# Design review: a minibinder against ribosome silencing factor

The target is ribosome silencing factor from Marasmitruncus massiliensis.

Target sequence: MNALTAIEKVHAVASMLNNKKAKDITAIEIKDLTTLGDYFIIASGSSSTQVKALCDAVEDGMTSLGFEPLRVEGYQSGMWVVLDYTEIIVHLFYEQTREFYSLERLWADAPKVALKLED

Starting binder: SEAKEELEETKEEVEESKEEFEEEEEEFEEESVPFIRFAFRVILDAIDKYLEGAEDPKRVARLIELLLEKLEEYKINLRPVRRALRLIRSRIPR

All structures and binding outcomes here are computed predictions, not measurements.

## Round 1: R41F/K49L

Predicted affinity goes up with R41F/K49L. Both positions are on binder helix 2. F41 keeps the arginine's contact with target L36 without placing a positive charge near target R71, and L49 lies against target T34 as the lysine did. Relief of charge repulsion may help, although the two mutations are not tested separately. This variant becomes the parent.

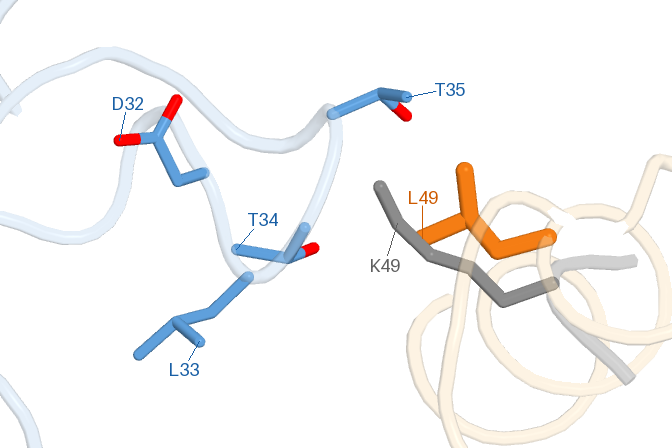
K49L beside target residues D32 to T35, with the old side chain gray, the new one orange and the target's residues blue. Here and below, any dashes link polar atoms that lie close in one sampled model; the text counts only contacts that most of the models share.

## Round 2: F35D/R37V

Next to the parent, F35D/R37V is predicted to bind far worse. On helix 2, F35 rests against the target's W80 and Y101, while R37 only grazes target E73. The variant cannot be placed reliably, so its contacts are unknown. A carboxylate is probably a poor substitute for a ring between two aromatics, though R37V may contribute.

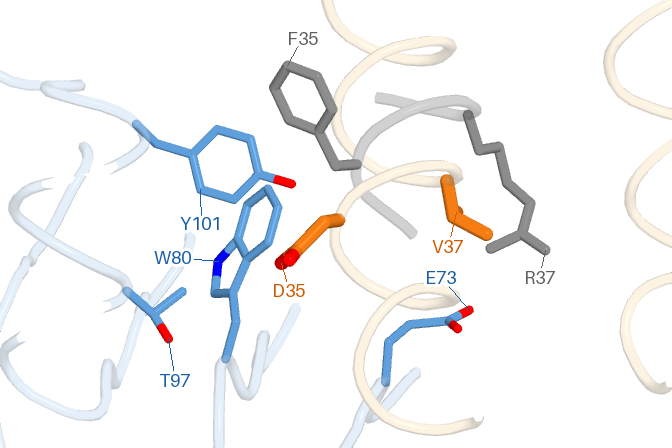
F35D and R37V with target E73, W80, T97 and Y101.

## Round 3: D45A/E73K

The computed verdict on D45A/E73K is a severely impaired binder. D45, on helix 2, hydrogen-bonds to the target's loop residues T34 and T35, including the T35 backbone. The binder's own E73, on helix 3, hardly reaches target F100. No dependable complex emerges, and the likelier cause is that alanine cannot supply those hydrogen bonds.

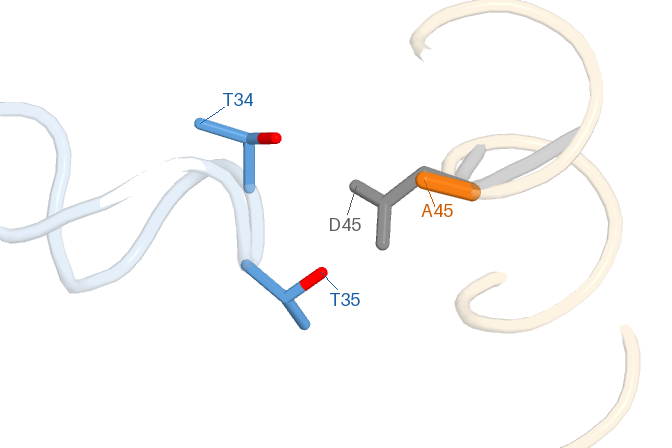
D45A near target T34 and T35, with the variant laid onto the parent's pose.

## Round 4: R37D/V42L

Predicted affinity drops sharply with R37D/V42L. In the parent, helix 2 residue V42 sits against target W107, and R37 brushes target E73. The variant's binding mode is uncertain. Aspartate could repel that target glutamate, and leucine could crowd the tryptophan, but the pair does not distinguish these explanations.

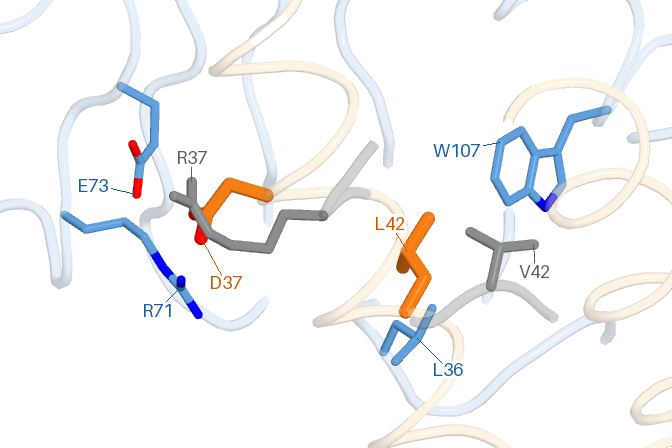
V42L and R37D with target L36, R71, E73 and W107.

## Round 5: D45T

Against the parent, D45T is expected to bind much more weakly. This single mutation removes the carboxylate that bonds to target T34 and T35, and leaves no trustworthy model of the complex. Threonine is polar, but its one hydroxyl apparently cannot replace two charged oxygen acceptors. That also supports D45A as a cause of the loss in round 3.

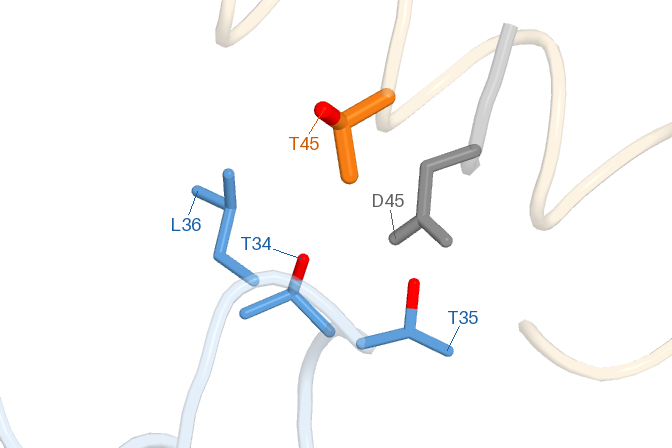
D45T near target T34, T35 and L36, with the variant laid onto the parent's pose.

## Round 6: L49G

For L49G, the prediction is an impaired binder. Glycine removes the side chain that touches target T34, and the variant's placement is unreliable. Glycine also favors helices much less than leucine or lysine does, so the cost may come from loosening helix 2 as well as from the missing contact.

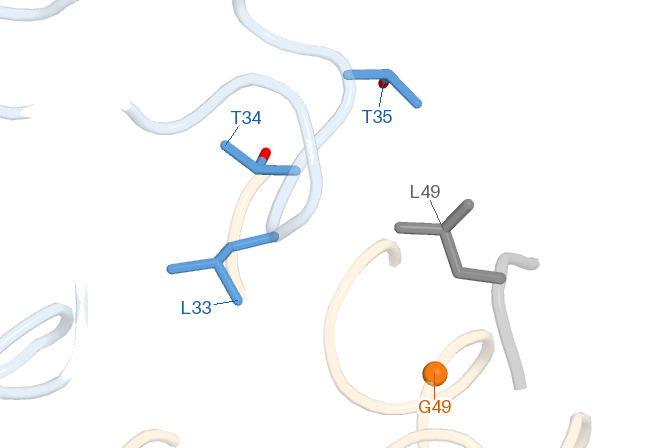
L49G beside target L33, T34 and T35.

## Round 7: P34V

Predicted affinity rises steeply with P34V. The parent's proline, early in helix 2, scarcely meets target W80, whereas valine packs against both W80 and E73 on the target's sheet. Binder E30 also gains contact with target G74 and Q76, including a hydrogen bond to the Q76 backbone, while L49 leaves target T34.

Valine restores a backbone NH and offers a branched nonpolar surface, which plausibly lets this end of the helix settle onto the target. The variant becomes the parent, carrying R41F/K49L with it.

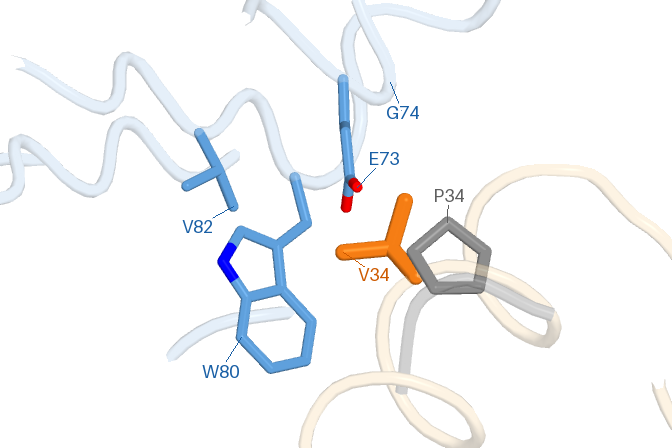
P34V with target E73, G74, W80 and V82.

## Round 8: L63Q

The L63Q variant is predicted to bind about as well as the parent. On helix 3, leucine's packing against target L106 gives way to a glutamine hydrogen bond with that residue's backbone. Binder F38 also picks up target H91. The polar contact seems to compensate for the nonpolar one, and the parent keeps L63.

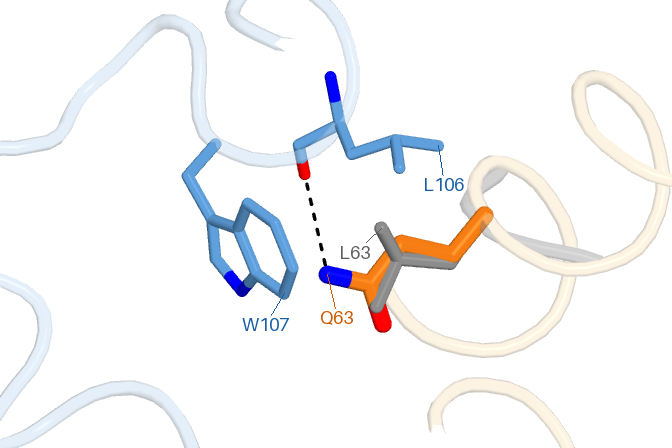
L63Q beside target L106 and W107.

## Round 9: E30T/F35M

E30T/F35M comes out as a much poorer binder in the prediction. E30, on helix 2, lies along target G74, Q76 and S77, bonding to the Q76 and S77 backbones and the S77 side chain. The shorter threonine merely touches S77. M35 still meets target W80 and Y101, but binder F38 loses target L106. The missing hydrogen bonds are a likely cost, with methionine's share unresolved.

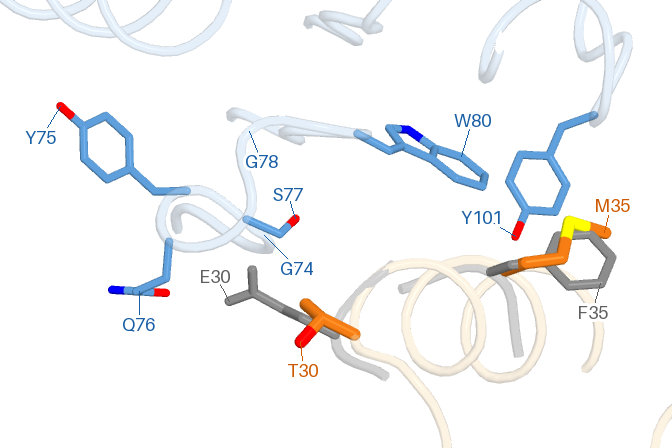
E30T and F35M with target residues G74 to G78, W80 and Y101.

## Round 10: F35M/K70D

Computed affinity goes down with F35M/K70D. M35 again keeps both aromatic partners. On helix 3, K70 packs against target F100 and bonds to its backbone; D70 gives this up for a salt bridge with target R105. The new charge pair evidently does not cover the combined cost of replacing the lysine and the phenylalanine.

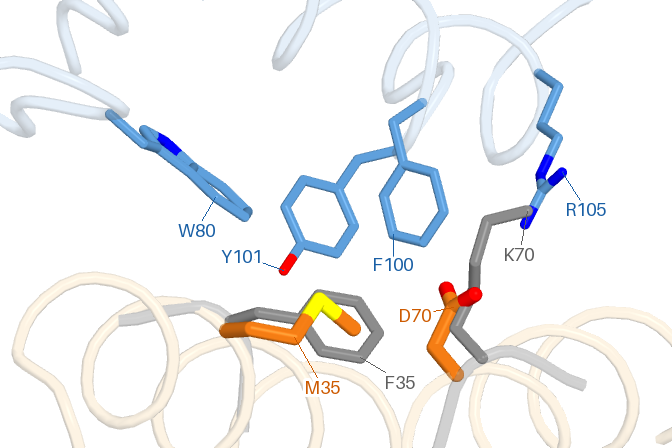
F35M and K70D with target W80, F100, Y101 and R105.

## Round 11: V42Y/L66Y

Relative to the parent, V42Y/L66Y has far weaker predicted binding. Y42 reaches beyond target W107 to T34, L36 and F40. On helix 3, Y66 keeps target L106 and trades packing against R105 for a bond to the Y101 backbone. Meanwhile, binder L63 loses target L106 and binder K70 stops packing on target F100. The larger rings may prop the helices away from their earlier fit, despite adding contacts of their own.

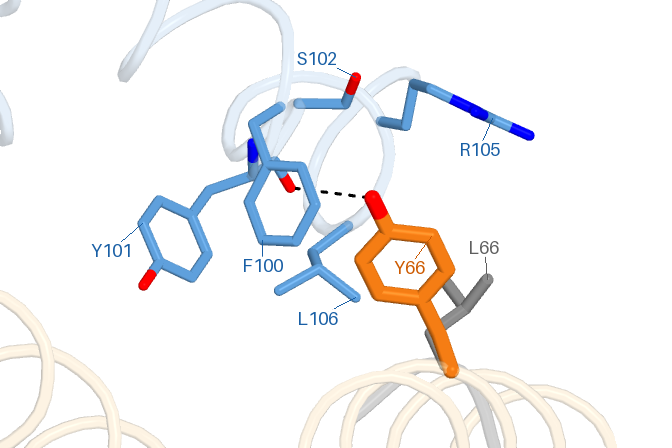
L66Y with target F100, Y101, S102, R105 and L106.

## Round 12: F38W/R59F

The modelled verdict on F38W/R59F is a greatly weakened binder. F38, on helix 2, occupies a hydrophobic pocket formed by target L36, F40, W80, L103, L106 and W107. Tryptophan gains H91 but loses L36, W80 and L106, suggesting a poorer shape match. On helix 3, F59 forfeits the arginine's salt bridge to target D109 and makes only glancing contacts. Either mutation could account for the decline.

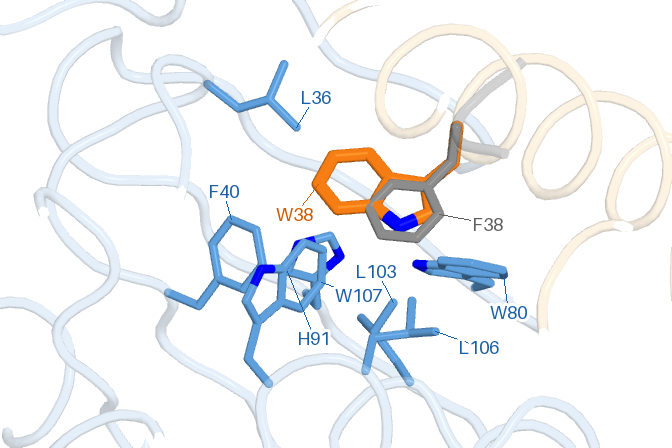
F38W among target L36, F40, W80, H91, L103, L106 and W107.

## Round 13: L66W/E73W

Predicted affinity falls with L66W/E73W. W66 touches target Y101, S102 and L106 but leaves R105, and binder W73 finds no lasting partner. As in round 11, binder L63 and K70 lose their packing against the target. That recurrence suggests a large ring at position 66 displaces its neighbors on helix 3.

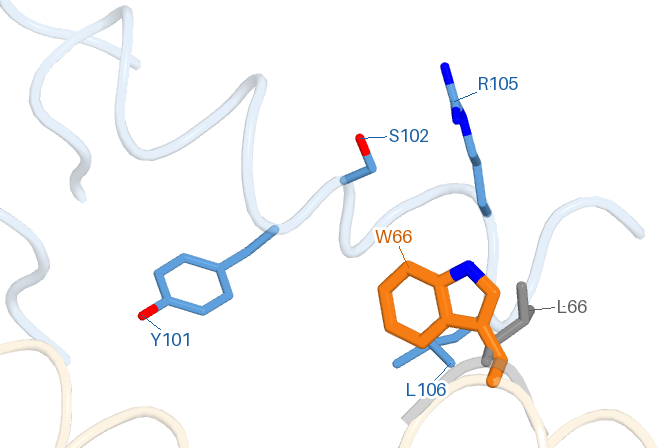
L66W with target Y101, S102, R105 and L106.

## Round 14: E29K/L63M

E29K/L63M and the parent are expected to bind about equally well. Binder position 29 lies in a loop and has no stable target contact with either charge. M63 packs against target W107 instead of L106. Position 63 appears to accept several side chains of moderate size, and neither mutation is carried forward.

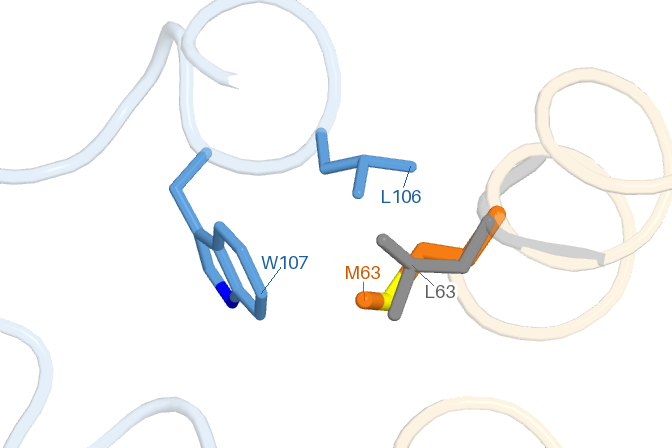
L63M beside target L106 and W107.

## Round 15: F35L/E73L

The prediction classes F35L/E73L as an impaired binder. L35 retains target W80 and Y101, and binder L73 remains marginal to target F100. Binder K70 loses its packing on F100, and a hydrogen bond from binder Y74 to target Y101, present in this parent, disappears. Leucine may fit the aromatic pair less well than a flat ring, but its effect is not isolated.

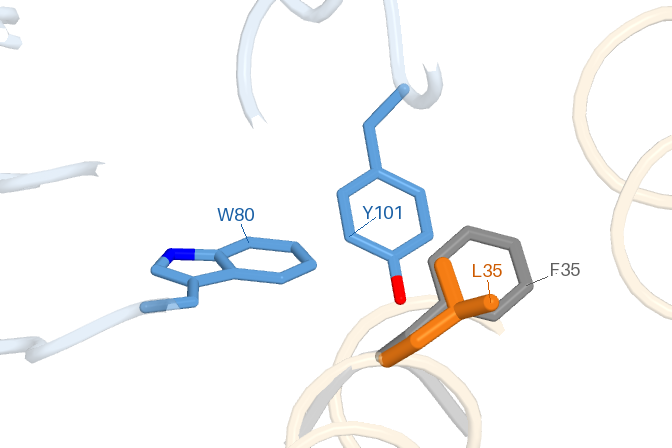
F35L with target W80 and Y101.

## Round 16: E30A/F35G

Computed affinity is sharply down for E30A/F35G. Alanine loses the glutamate's hydrogen bonds to target Q76 and S77, and glycine leaves almost nothing against target W80 and Y101. Binder F38 also shifts from target L106 toward H91. Stripping two neighboring anchors, and putting glycine in a helix, probably unseats this end of the binder.

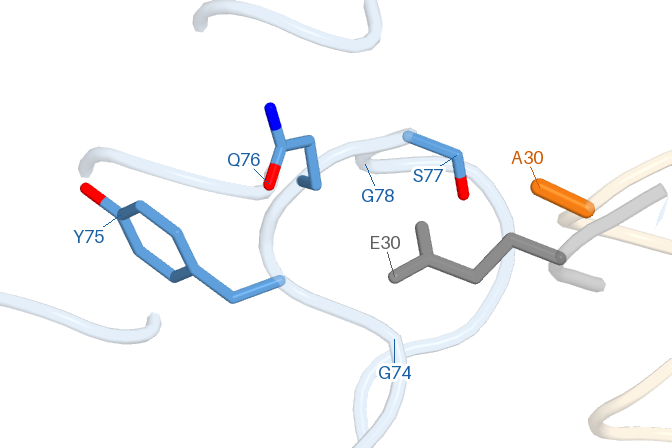
E30A beside target residues G74 to G78.

## Round 17: V42Q/E73M

Compared with the parent, V42Q/E73M is predicted to bind worse. Q42 keeps target W107 and adds L36, while binder M73 packs on target F100 as binder K70 stops doing so. Glutamine brings an amide into nonpolar surroundings without a new hydrogen bond, which may be costly. The contacts alone do not settle the cause.

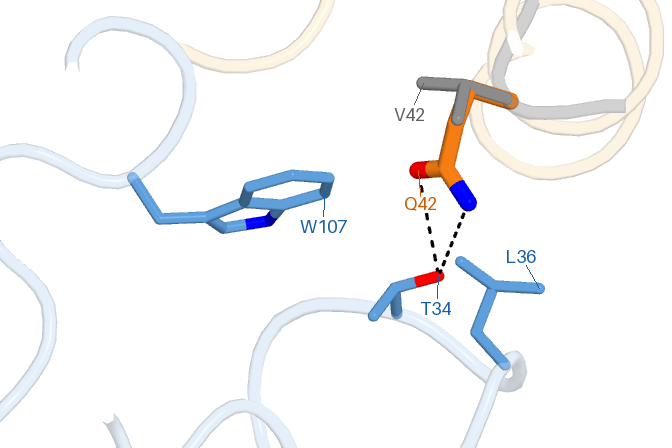
V42Q with target T34, L36 and W107.

## Round 18: V34S/K70V

The computed verdict on V34S/K70V is a badly impaired binder. Serine only skims target E73 and W80, and binder E30 loses the G74 and Q76 contacts gained in round 7. V70 packs against target F100 and Y101 but cannot make lysine's hydrogen bond. The reversal around E30 suggests that position 34 needs nonpolar bulk as well as a backbone NH, though K70V may share the cost.

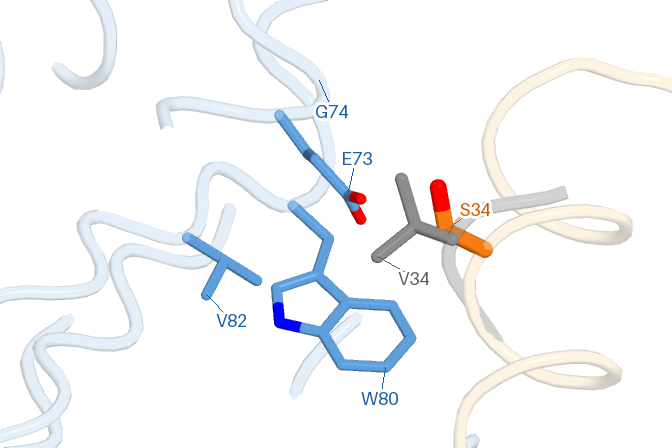
V34S with target E73, G74, W80 and V82.

## Round 19: F41A/L63Q

Predicted affinity goes up with F41A/L63Q. Alanine largely withdraws from target L36, and Q63 again bonds to the target L106 backbone. Binder E31 now packs against and hydrogen-bonds to target Y101, binder Y74 loses its bond to that residue, and binder F38 adds target H91.

Since L63Q alone makes little difference to the same parent, the gain points to F41A, at least alongside Q63. Removing the ring may let helix 2 seat better. Both mutations are kept.

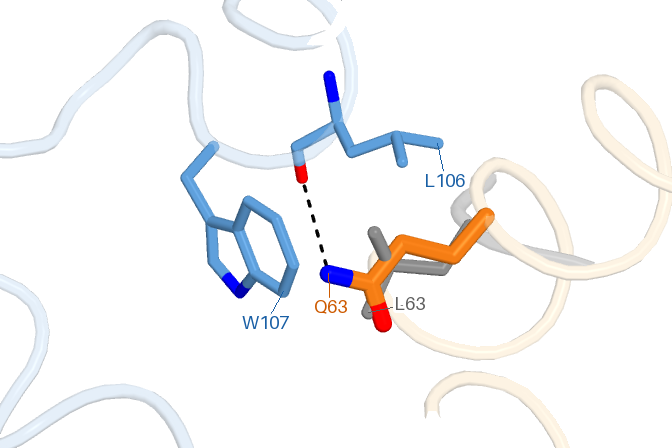
L63Q beside target L106 and W107.

## The resulting design

The round 19 variant is the best overall, carrying P34V/R41A/K49L/L63Q relative to the start. Its predicted binding is far better than the starting binder's, and its interface is modelled with confidence.

Final binder: SEAKEELEETKEEVEESKEEFEEEEEEFEEESVVFIRFAFAVILDAIDLYLEGAEDPKRVARQIELLLEKLEEYKINLRPVRRALRLIRSRIPR

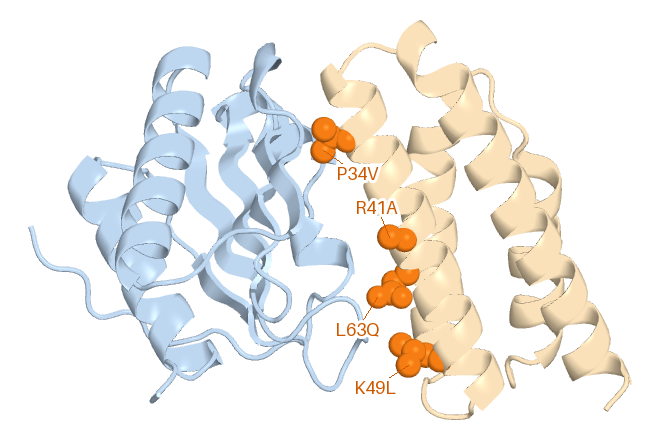
The whole final complex, with the target pale blue, the binder pale orange and the side chains that differ from the start as orange spheres.

## What this target wants

The predictions favor a hydrophobic center on binder helix 2. F38 fills the pocket lined by target F40, W80, H91, L103, L106 and W107. Around it, they favor compact nonpolar valines at 34 and 42, and phenylalanine at 35 against target W80 and Y101. Replacements at 35, 38 and 42 all fare worse, though always in pairs, so their individual costs remain uncertain.

Carboxylates anchor both ends: binder E30 at target Q76 and S77, and binder D45 at target T34 and T35. The evidence is most direct for D45, where threonine alone causes a large predicted loss. Binder E31 adds a hydrogen bond to target Y101, and binder R37 forms a salt bridge with target E73.

On helix 3, the favored design has L66 and L67 against target L106, K70 reaching the target F100 backbone, and R59 paired with target D109. Binder position 63 tolerates leucine, glutamine or methionine, and position 41 does well with a small, uncharged side chain.

The predictions argue against proline or serine at binder position 34, glycine in helix 2, shortened carboxylate anchors, and larger rings at 38, 42 or 66. Extra contacts from a bulky side chain are no sign of improvement when its neighbors lose theirs.